The binder covers a patch of oligoribonuclease from Gammaproteobacteria where helices, strands and loops meet. This surface mixes hydrophobic side chains with charged and polar ones, and the binder is a 66-residue miniprotein with three helices.

Target sequence: MNETNFIWCDLEMTGLDPDIHYPVEIATLITNSRFEIIAEGPDLIIHQPSNVLKKSSPVAKTMHETSGLWDKITSSSISIEEAEIKTLEFLRKHASPGISPMCGNTISQDRRFLIKYMPKLAEFFHYRHLDVTSLKIVYETLEKDKNITFSKKNTHRAMDDIKESVAELNFYLKHMIKQDEIL

Starting binder sequence: MSEYEEYKEELEALADIIPDEYYEAMSEILDGLFEAYEDGDLDYEDFMEYLGEFIEIARAIRRYRQ

The predicted pose of the binder on its target:
């Protein structure tokens, strides 16, 4: 089937090392094969105890304090396991296991955390990535002297950031494709 | 090396879809990844991951046109 739904994912973490750091927010959404959003999944703030949060990298702590996420993590009632279950319940309504690449920006980092902390969710994706950051590098290399760029708010909240990743991909695709070849 | 040939095939399918500058840039990425792997500057796992990412990018371009 040429029509495949695509799963977009974003994870907020206490830092960049899955051996030290923990997930604190996960969001997912579904696009169709033309990258139009057709379903928004749950945006789940994941409980972590204060001793885990104290080991956050300074950059992650600053991000989460600025975004308003920091104070919500300790008050959340959602465990990592519950977040995985709720996310998988959503994904199964919209996609077949093992078919969609994992979509997002710098998404291989998110996958390293999912493999450790949510392995059933990690296995739901195809092993490949649709990484918008890789396309960004190509686009910006060729368009750097022009005023046509994509501007992110970059709020560091999982659902908002995912929606911006989808908009970013659509921005690049719209500007790269020859208009007379769309017909 | 099946992923290398897969990217090459996906890229060739874009020749009439994207401007020549983008086609050439993506072709140079393919050549650079292969050279880095052959020279030992890029290990097999990273080489395969980057190839896979560019395969999916090429497919996204083709799907968006459709």

The structures and binding effects described here may be plausible, but all are computed rather than measured. Each trial makes its substitutions in the template, meaning the best design so far, and is compared with it.

## Trial 1: E53T

Problem: Suppose E53T is introduced into the binder. What happens to its predicted binding?

Solution: Probably little change at all, so the template stays. In helix 3, E53 hydrogen-bonds to target S134 but lies against the similarly charged D131. Threonine removes that repulsion and bonds instead to the backbone of target H129 and D131. The gains and losses may simply balance.

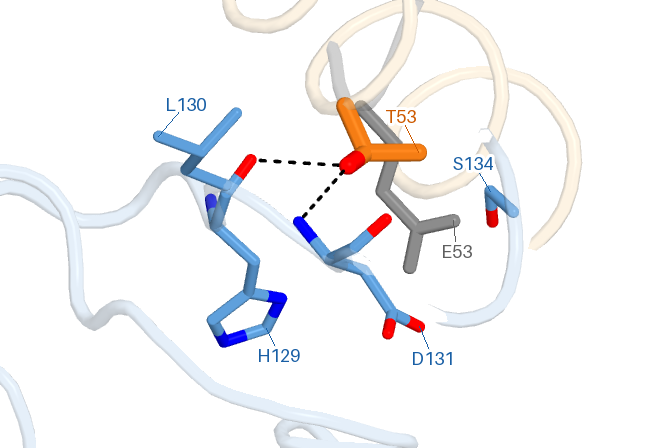
E53T near target H129, D131 and S134, with the old side chain in gray, the new one in orange and target residues in blue, as in the other close-ups. The close-ups each come from a single predicted structure, whose polar contacts are dashed; only those that persist from model to model count as bonds in the text.

## Trial 2: I17E+Y64W

Problem: Could I17E+Y64W cost the binder some of its modelled grip on the target?

Solution: Yes, the predicted grip loosens greatly, and the pair is dropped. In helix 1, E17 keeps the backbone hydrogen bond to target K178 but loses isoleucine's hydrophobic contact with I177. In helix 3, W64 retains tyrosine's contacts with target L173, K174 and I177 and adds F35, R34 and N170. At the binder's N-terminal end, E3 loses its bond to target Y127, and E6 its salt bridge to R128. Either substitution could be responsible.

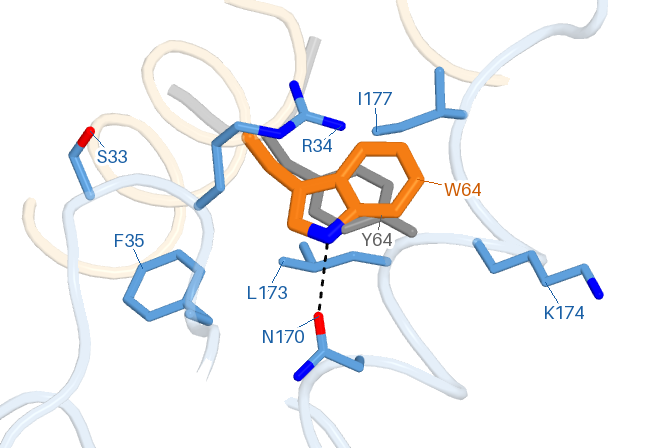
Y64W among target F35, N170, L173, K174 and I177.

## Trial 3: G52D+E56Y

Problem: Assess whether G52D+E56Y damages predicted binding.

Solution: It does; predicted binding suffers severely, and the template stands. In helix 3, G52 only grazes target R128 and H129, while E56 lies along P101, R128, H129 and L130 and forms a salt bridge with R128. The variant cannot be placed reliably, so its contacts are unknown. Tyrosine lacks the charge for that bridge, and aspartate may crowd a spot where glycine fits, but the two effects cannot be separated.

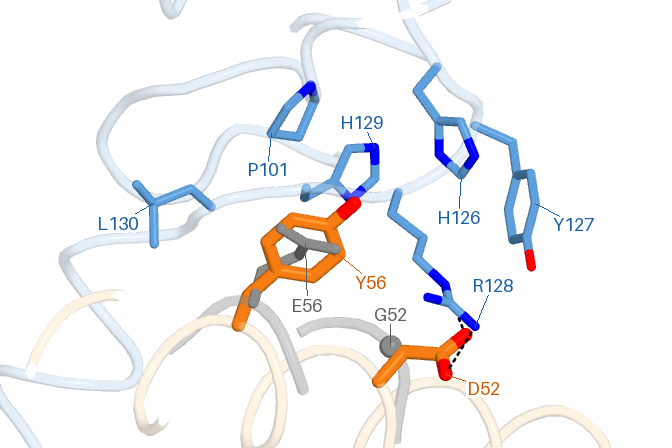
G52D+E56Y beside target P101, R128, H129 and L130.

## Trial 4: R59D+R63F

Problem: Could R59D+R63F boost the binder's predicted affinity?

Solution: No, it likely reduces binding sharply, and neither substitution is kept. In helix 3, R59 sits near the positive target R128, whereas D59 finds no lasting partner. F63 touches target F6, as arginine does, and also S33. Binder E3 and E56 both lose their salt bridges to R128, and E3 lets go of Y127. These losses may explain the decline, though which substitution causes them is unclear.

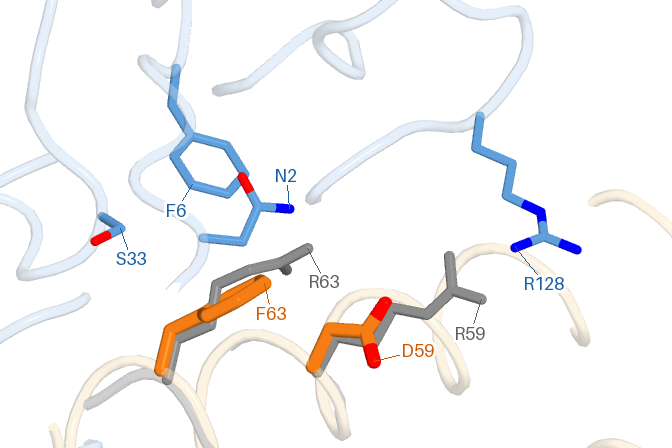
R59D+R63F near target F6, S33 and R128.

## Trial 5: E21R+F54Y

Problem: Suppose E21R+F54Y is present. Is the design expected to become a poorer binder?

Solution: No, it is predicted to be a better one, and it becomes the template. In helix 2, E21 rests against target L142, whereas R21 forms a salt bridge with E143, despite the positive K146 nearby. In helix 3, Y54 keeps phenylalanine's contact with target S134 and adds a hydrogen bond to its backbone. Either new polar interaction could outweigh the accompanying loss of binder R65's bridge to target E181.

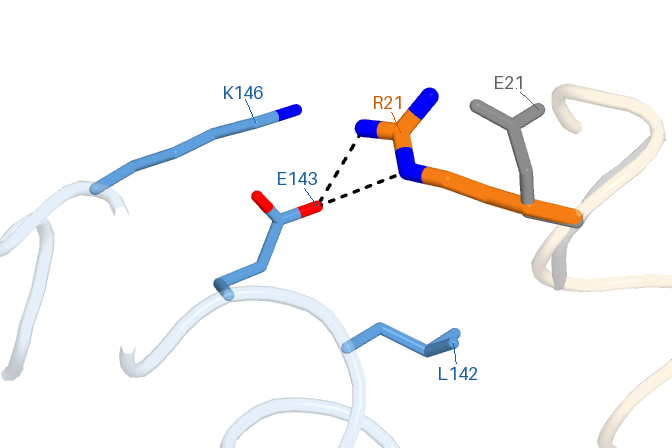
E21R beside target L142, E143 and K146.

## Trial 6: Y22W

Problem: Choose one label for the predicted effect of Y22W: beneficial, detrimental or neutral.

Solution: Detrimental in the model, so Y22 stays. From helix 2, both rings contact target V138, Y139, L142, E143 and M176, but only tyrosine hydrogen-bonds to E143. Binder Y54 also loses its bond to target S134. The site seems to suit a ring that covers the hydrophobic surface while placing a hydroxyl at its polar edge.

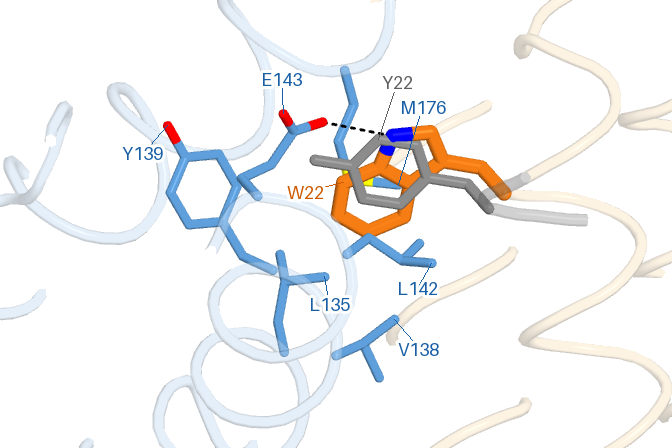
Y22W among target V138, Y139, L142, E143 and M176.

## Trial 7: E3K

Problem: Suppose E3K is introduced. What happens to the binder's computed affinity?

Solution: It probably weakens, and the template keeps E3. This helix 1 glutamate hydrogen-bonds to target Y127 and forms a salt bridge with R128. Lysine still bonds to Y127 and also leans against it, but brings a positive charge next to R128. Turning attraction into repulsion is the likely cost, and the bond from binder Y54 to target S134 disappears too.

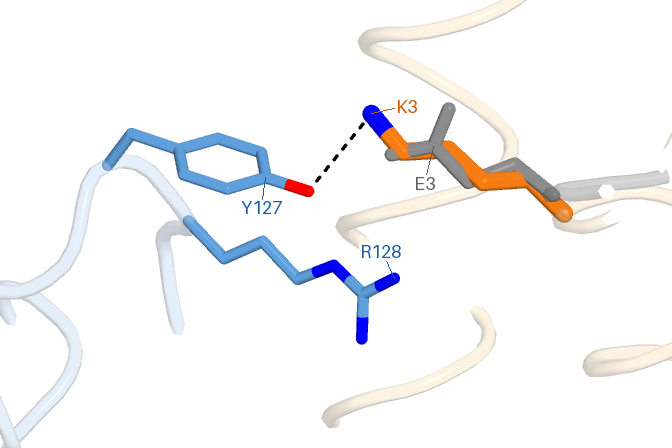
E3K next to target Y127 and R128.

## Trial 8: E49A

Problem: Could E49A cost the binder some of its predicted grip?

Solution: No, the modelled grip stays about as before, and the template is unchanged. In helix 3, E49 hydrogen-bonds to target S108, while the short alanine makes no consistent contact. Binder Y54 again loses its bond to target S134. Neither bond appears essential, which suggests that losing the Y54 bond is not the main cost in trials 6 and 7.

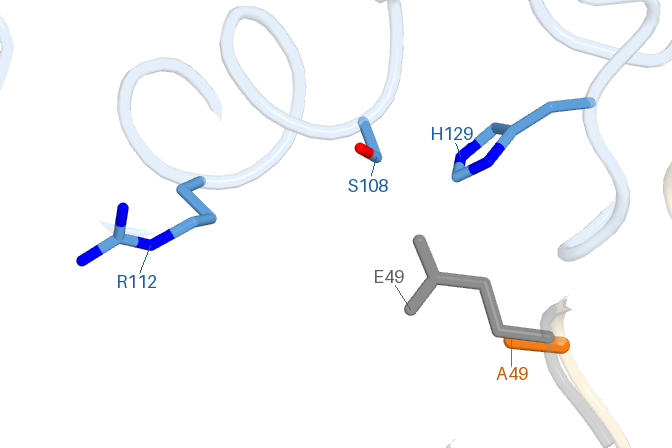
E49A near target S108, R112 and H129.

## Trial 9: D16Q

Problem: Assess whether D16Q damages modelled binding.

Solution: It doesn't; predicted binding is stable, and D16 is retained. This helix 1 aspartate only brushes target K178, and glutamine brushes K178 and E181. With so little contact, the negative charge seems to contribute little.

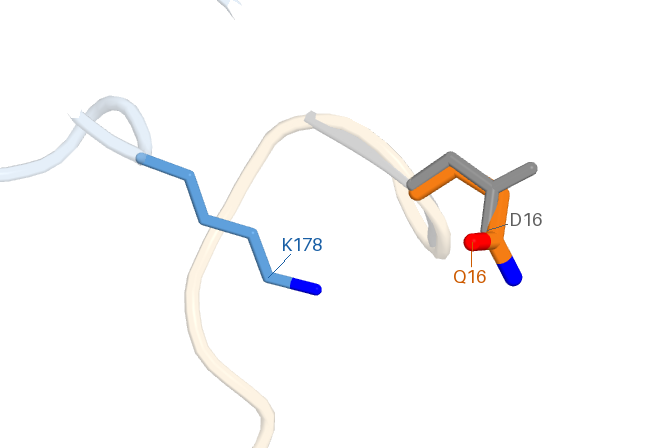
D16Q near target K178.

## Trial 10: R59Q

Problem: Could R59Q boost the binder's computed affinity?

Solution: No, binding likely stays level, so the template stands. Glutamine removes the positive charge near target R128 but gains no regular contact, and binder E56 loses its bridge to R128. Relief from repulsion may offset that loss. Arginine is evidently dispensable here, although this does not show that the aspartate of trial 4 is harmless.

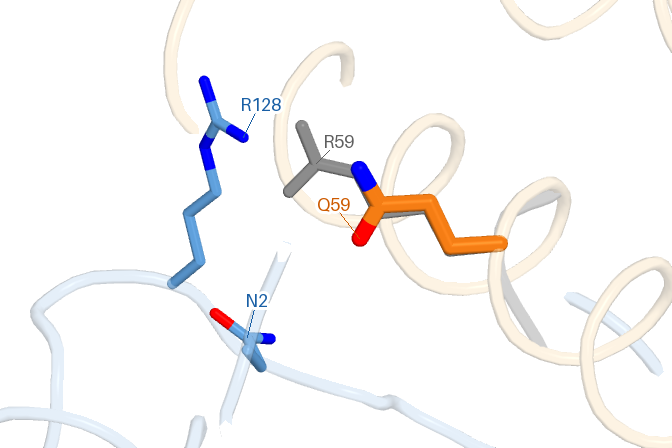
R59Q near target N2 and R128.

## Trial 11: E56V+I57Q

Problem: Suppose E56V+I57Q is present. Is the design expected to become a poorer binder?

Solution: Yes, a much poorer one by prediction, and the pair is discarded. In the middle of helix 3, E56 lies across target P101 and R128 through L130, while I57 rests against S134 and L135. No dependable bound arrangement emerges for the variant. Valine is shorter than glutamate and uncharged, and glutamine makes a hydrophobic position polar, so either could disrupt the interface. As in trial 3, E56 is not changed alone.

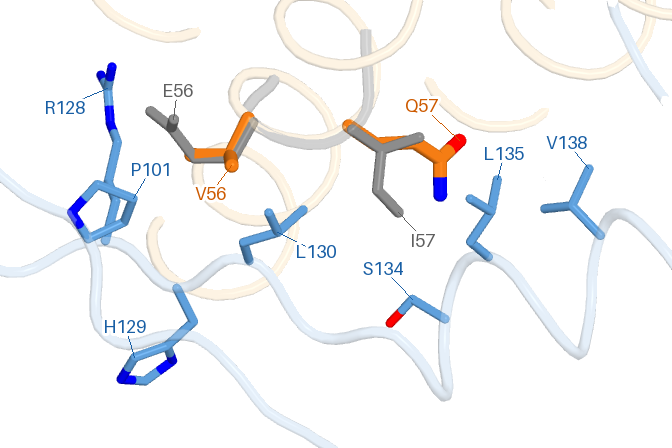
E56V+I57Q beside target P101, R128, L130, S134 and L135.

## Trial 12: R63L

Problem: Choose one label for the predicted effect of R63L: beneficial, detrimental or neutral.

Solution: Beneficial in the model, and L63 joins R21 and Y54 in the new template. Near the end of helix 3, both arginine and leucine contact target F6. A compact, uncharged side chain plausibly suits that aromatic ring better, and binder R59 also no longer sits close to target R128. Hydrophobicity alone is no guarantee, since the bulkier F63 fares badly when paired with R59D.

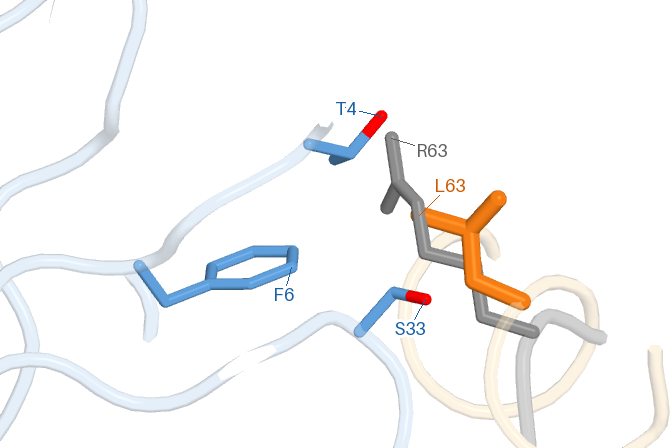
R63L beside target T4, F6 and S33.

## Trial 13: E53R

Problem: Suppose E53R is introduced. What happens to predicted binding?

Solution: Probably very little, and E53 remains. Arginine turns the repulsion with target D131 into a salt bridge and hydrogen-bonds to S108 instead of S134. Binder E49 gains a bond to target H129, while binder Y64 loses contact with target R34. With glutamate, threonine and arginine all faring alike, position 53 appears tolerant, perhaps because water competes for these polar interactions.

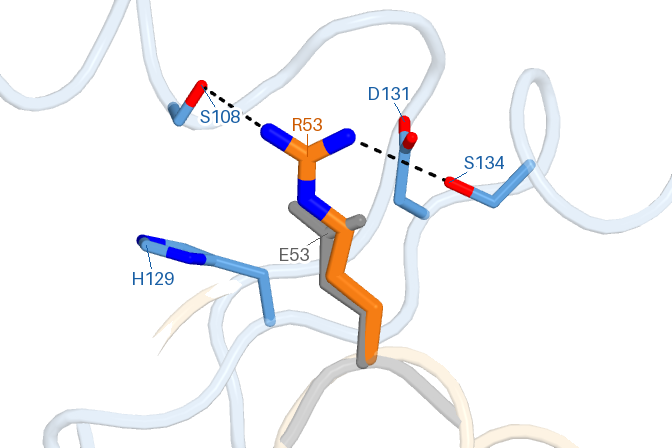
E53R among target S108, H129, D131 and S134.

## Trial 14: D16E

Problem: Could D16E cost the binder some of its modelled grip?

Solution: No, the predicted grip is essentially the same, as the template remains. Glutamate extends the acidic side chain by one carbon but still only skims target K178. Together with D16Q, this suggests a peripheral position where neither length nor charge matters much.

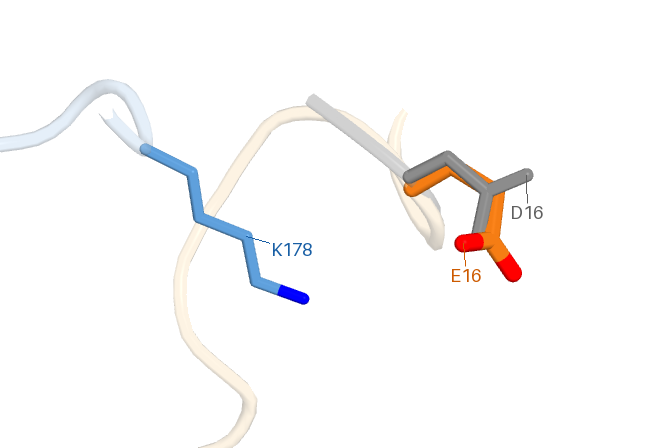
D16E near target K178.

## Trial 15: M26N

Problem: Assess whether M26N damages predicted binding.

Solution: It does; predicted binding suffers greatly, so M26 stays. In helix 2, methionine makes only slight contact with target M176, and asparagine equally slight contact with V138. The larger change is at binder Y22, which loses its contacts with target V138 and Y139. Methionine may support that ring or the binder's own core, a role that a short polar side chain would fill poorly.

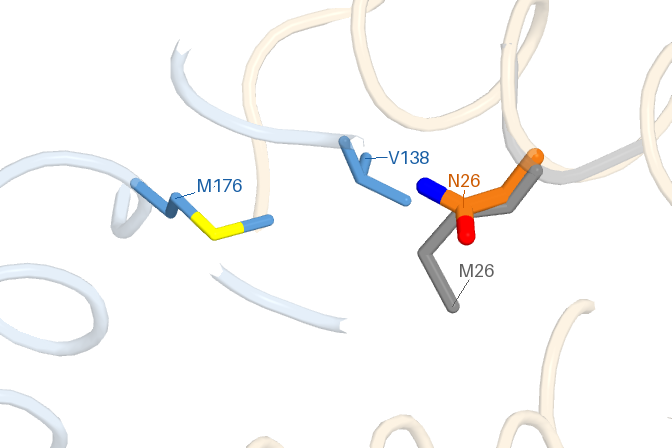
M26N near target V138 and M176.

## Trial 16: A25L+M26F

Problem: Could A25L+M26F boost the binder's predicted affinity?

Solution: No, binding likely stays level, and the pair is not adopted. In helix 2, A25 touches target L142, and leucine extends this to V138 and T141. F26 settles against V138, while binder Y54 loses contact with target S134. The extra bulk brings no net gain, but its tolerance fits the idea that position 26 needs a hydrophobic residue.

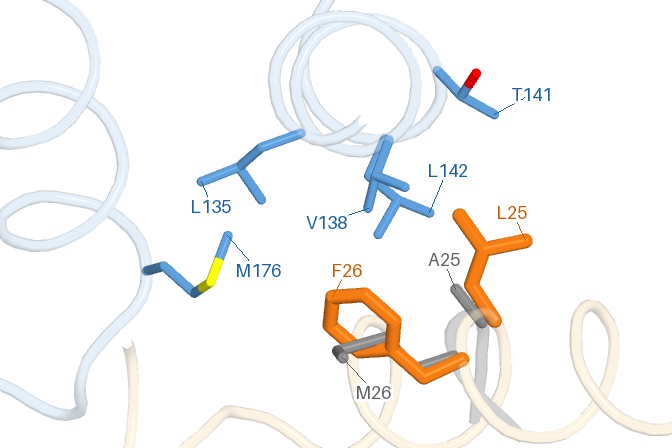
A25L+M26F against target V138, T141 and L142.

## The final design

The best design carries E21R+F54Y+R63L. It is predicted to bind far better than the starting design, and its interface is modelled with confidence.

Final binder sequence: MSEYEEYKEELEALADIIPDRYYEAMSEILDGLFEAYEDGDLDYEDFMEYLGEYIEIARAIRLYRQ

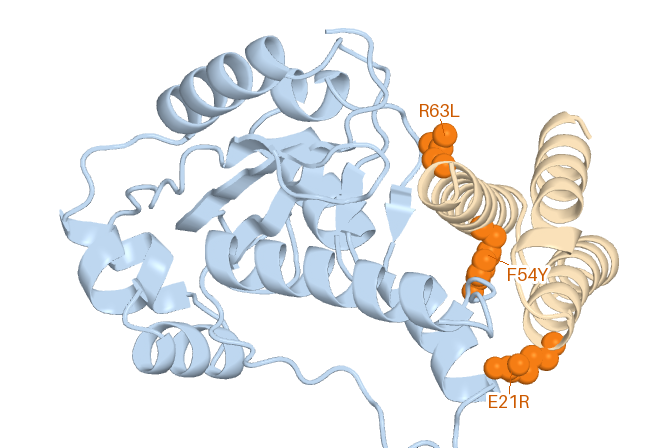
The whole final complex, with the target in pale blue, the binder in pale orange and the side chains from E21R+F54Y+R63L as orange spheres.

## What this target wants

The predictions favor a hydrophobic interface bordered by matched charges. Binder Y22 covers target V138, Y139, L142 and M176 and bonds to E143, apparently supported by a hydrophobic residue at binder position 26. Along helix 3, I57, A60, I61 and Y64 cover target L135, L130, F35, L173 and I177, with I17 adding contact from helix 1. Leucine is favored at binder position 63, against target F6.

Target R128 pairs with acidic residues at binder positions 3, 6 and 56, though only E3 is tested alone. R21, facing target E143, and Y54 are favored as a pair, but the Y54 hydrogen bond is absent from the final model. Binder positions 16, 49, 53 and 59 tolerate the single substitutions tried.

The predictions argue against lysine at binder position 3, tryptophan at 22 and asparagine at 26. They also strongly disfavor I17E+Y64W, R59D+R63F and both pairs that replace E56, without singling out either member of any pair.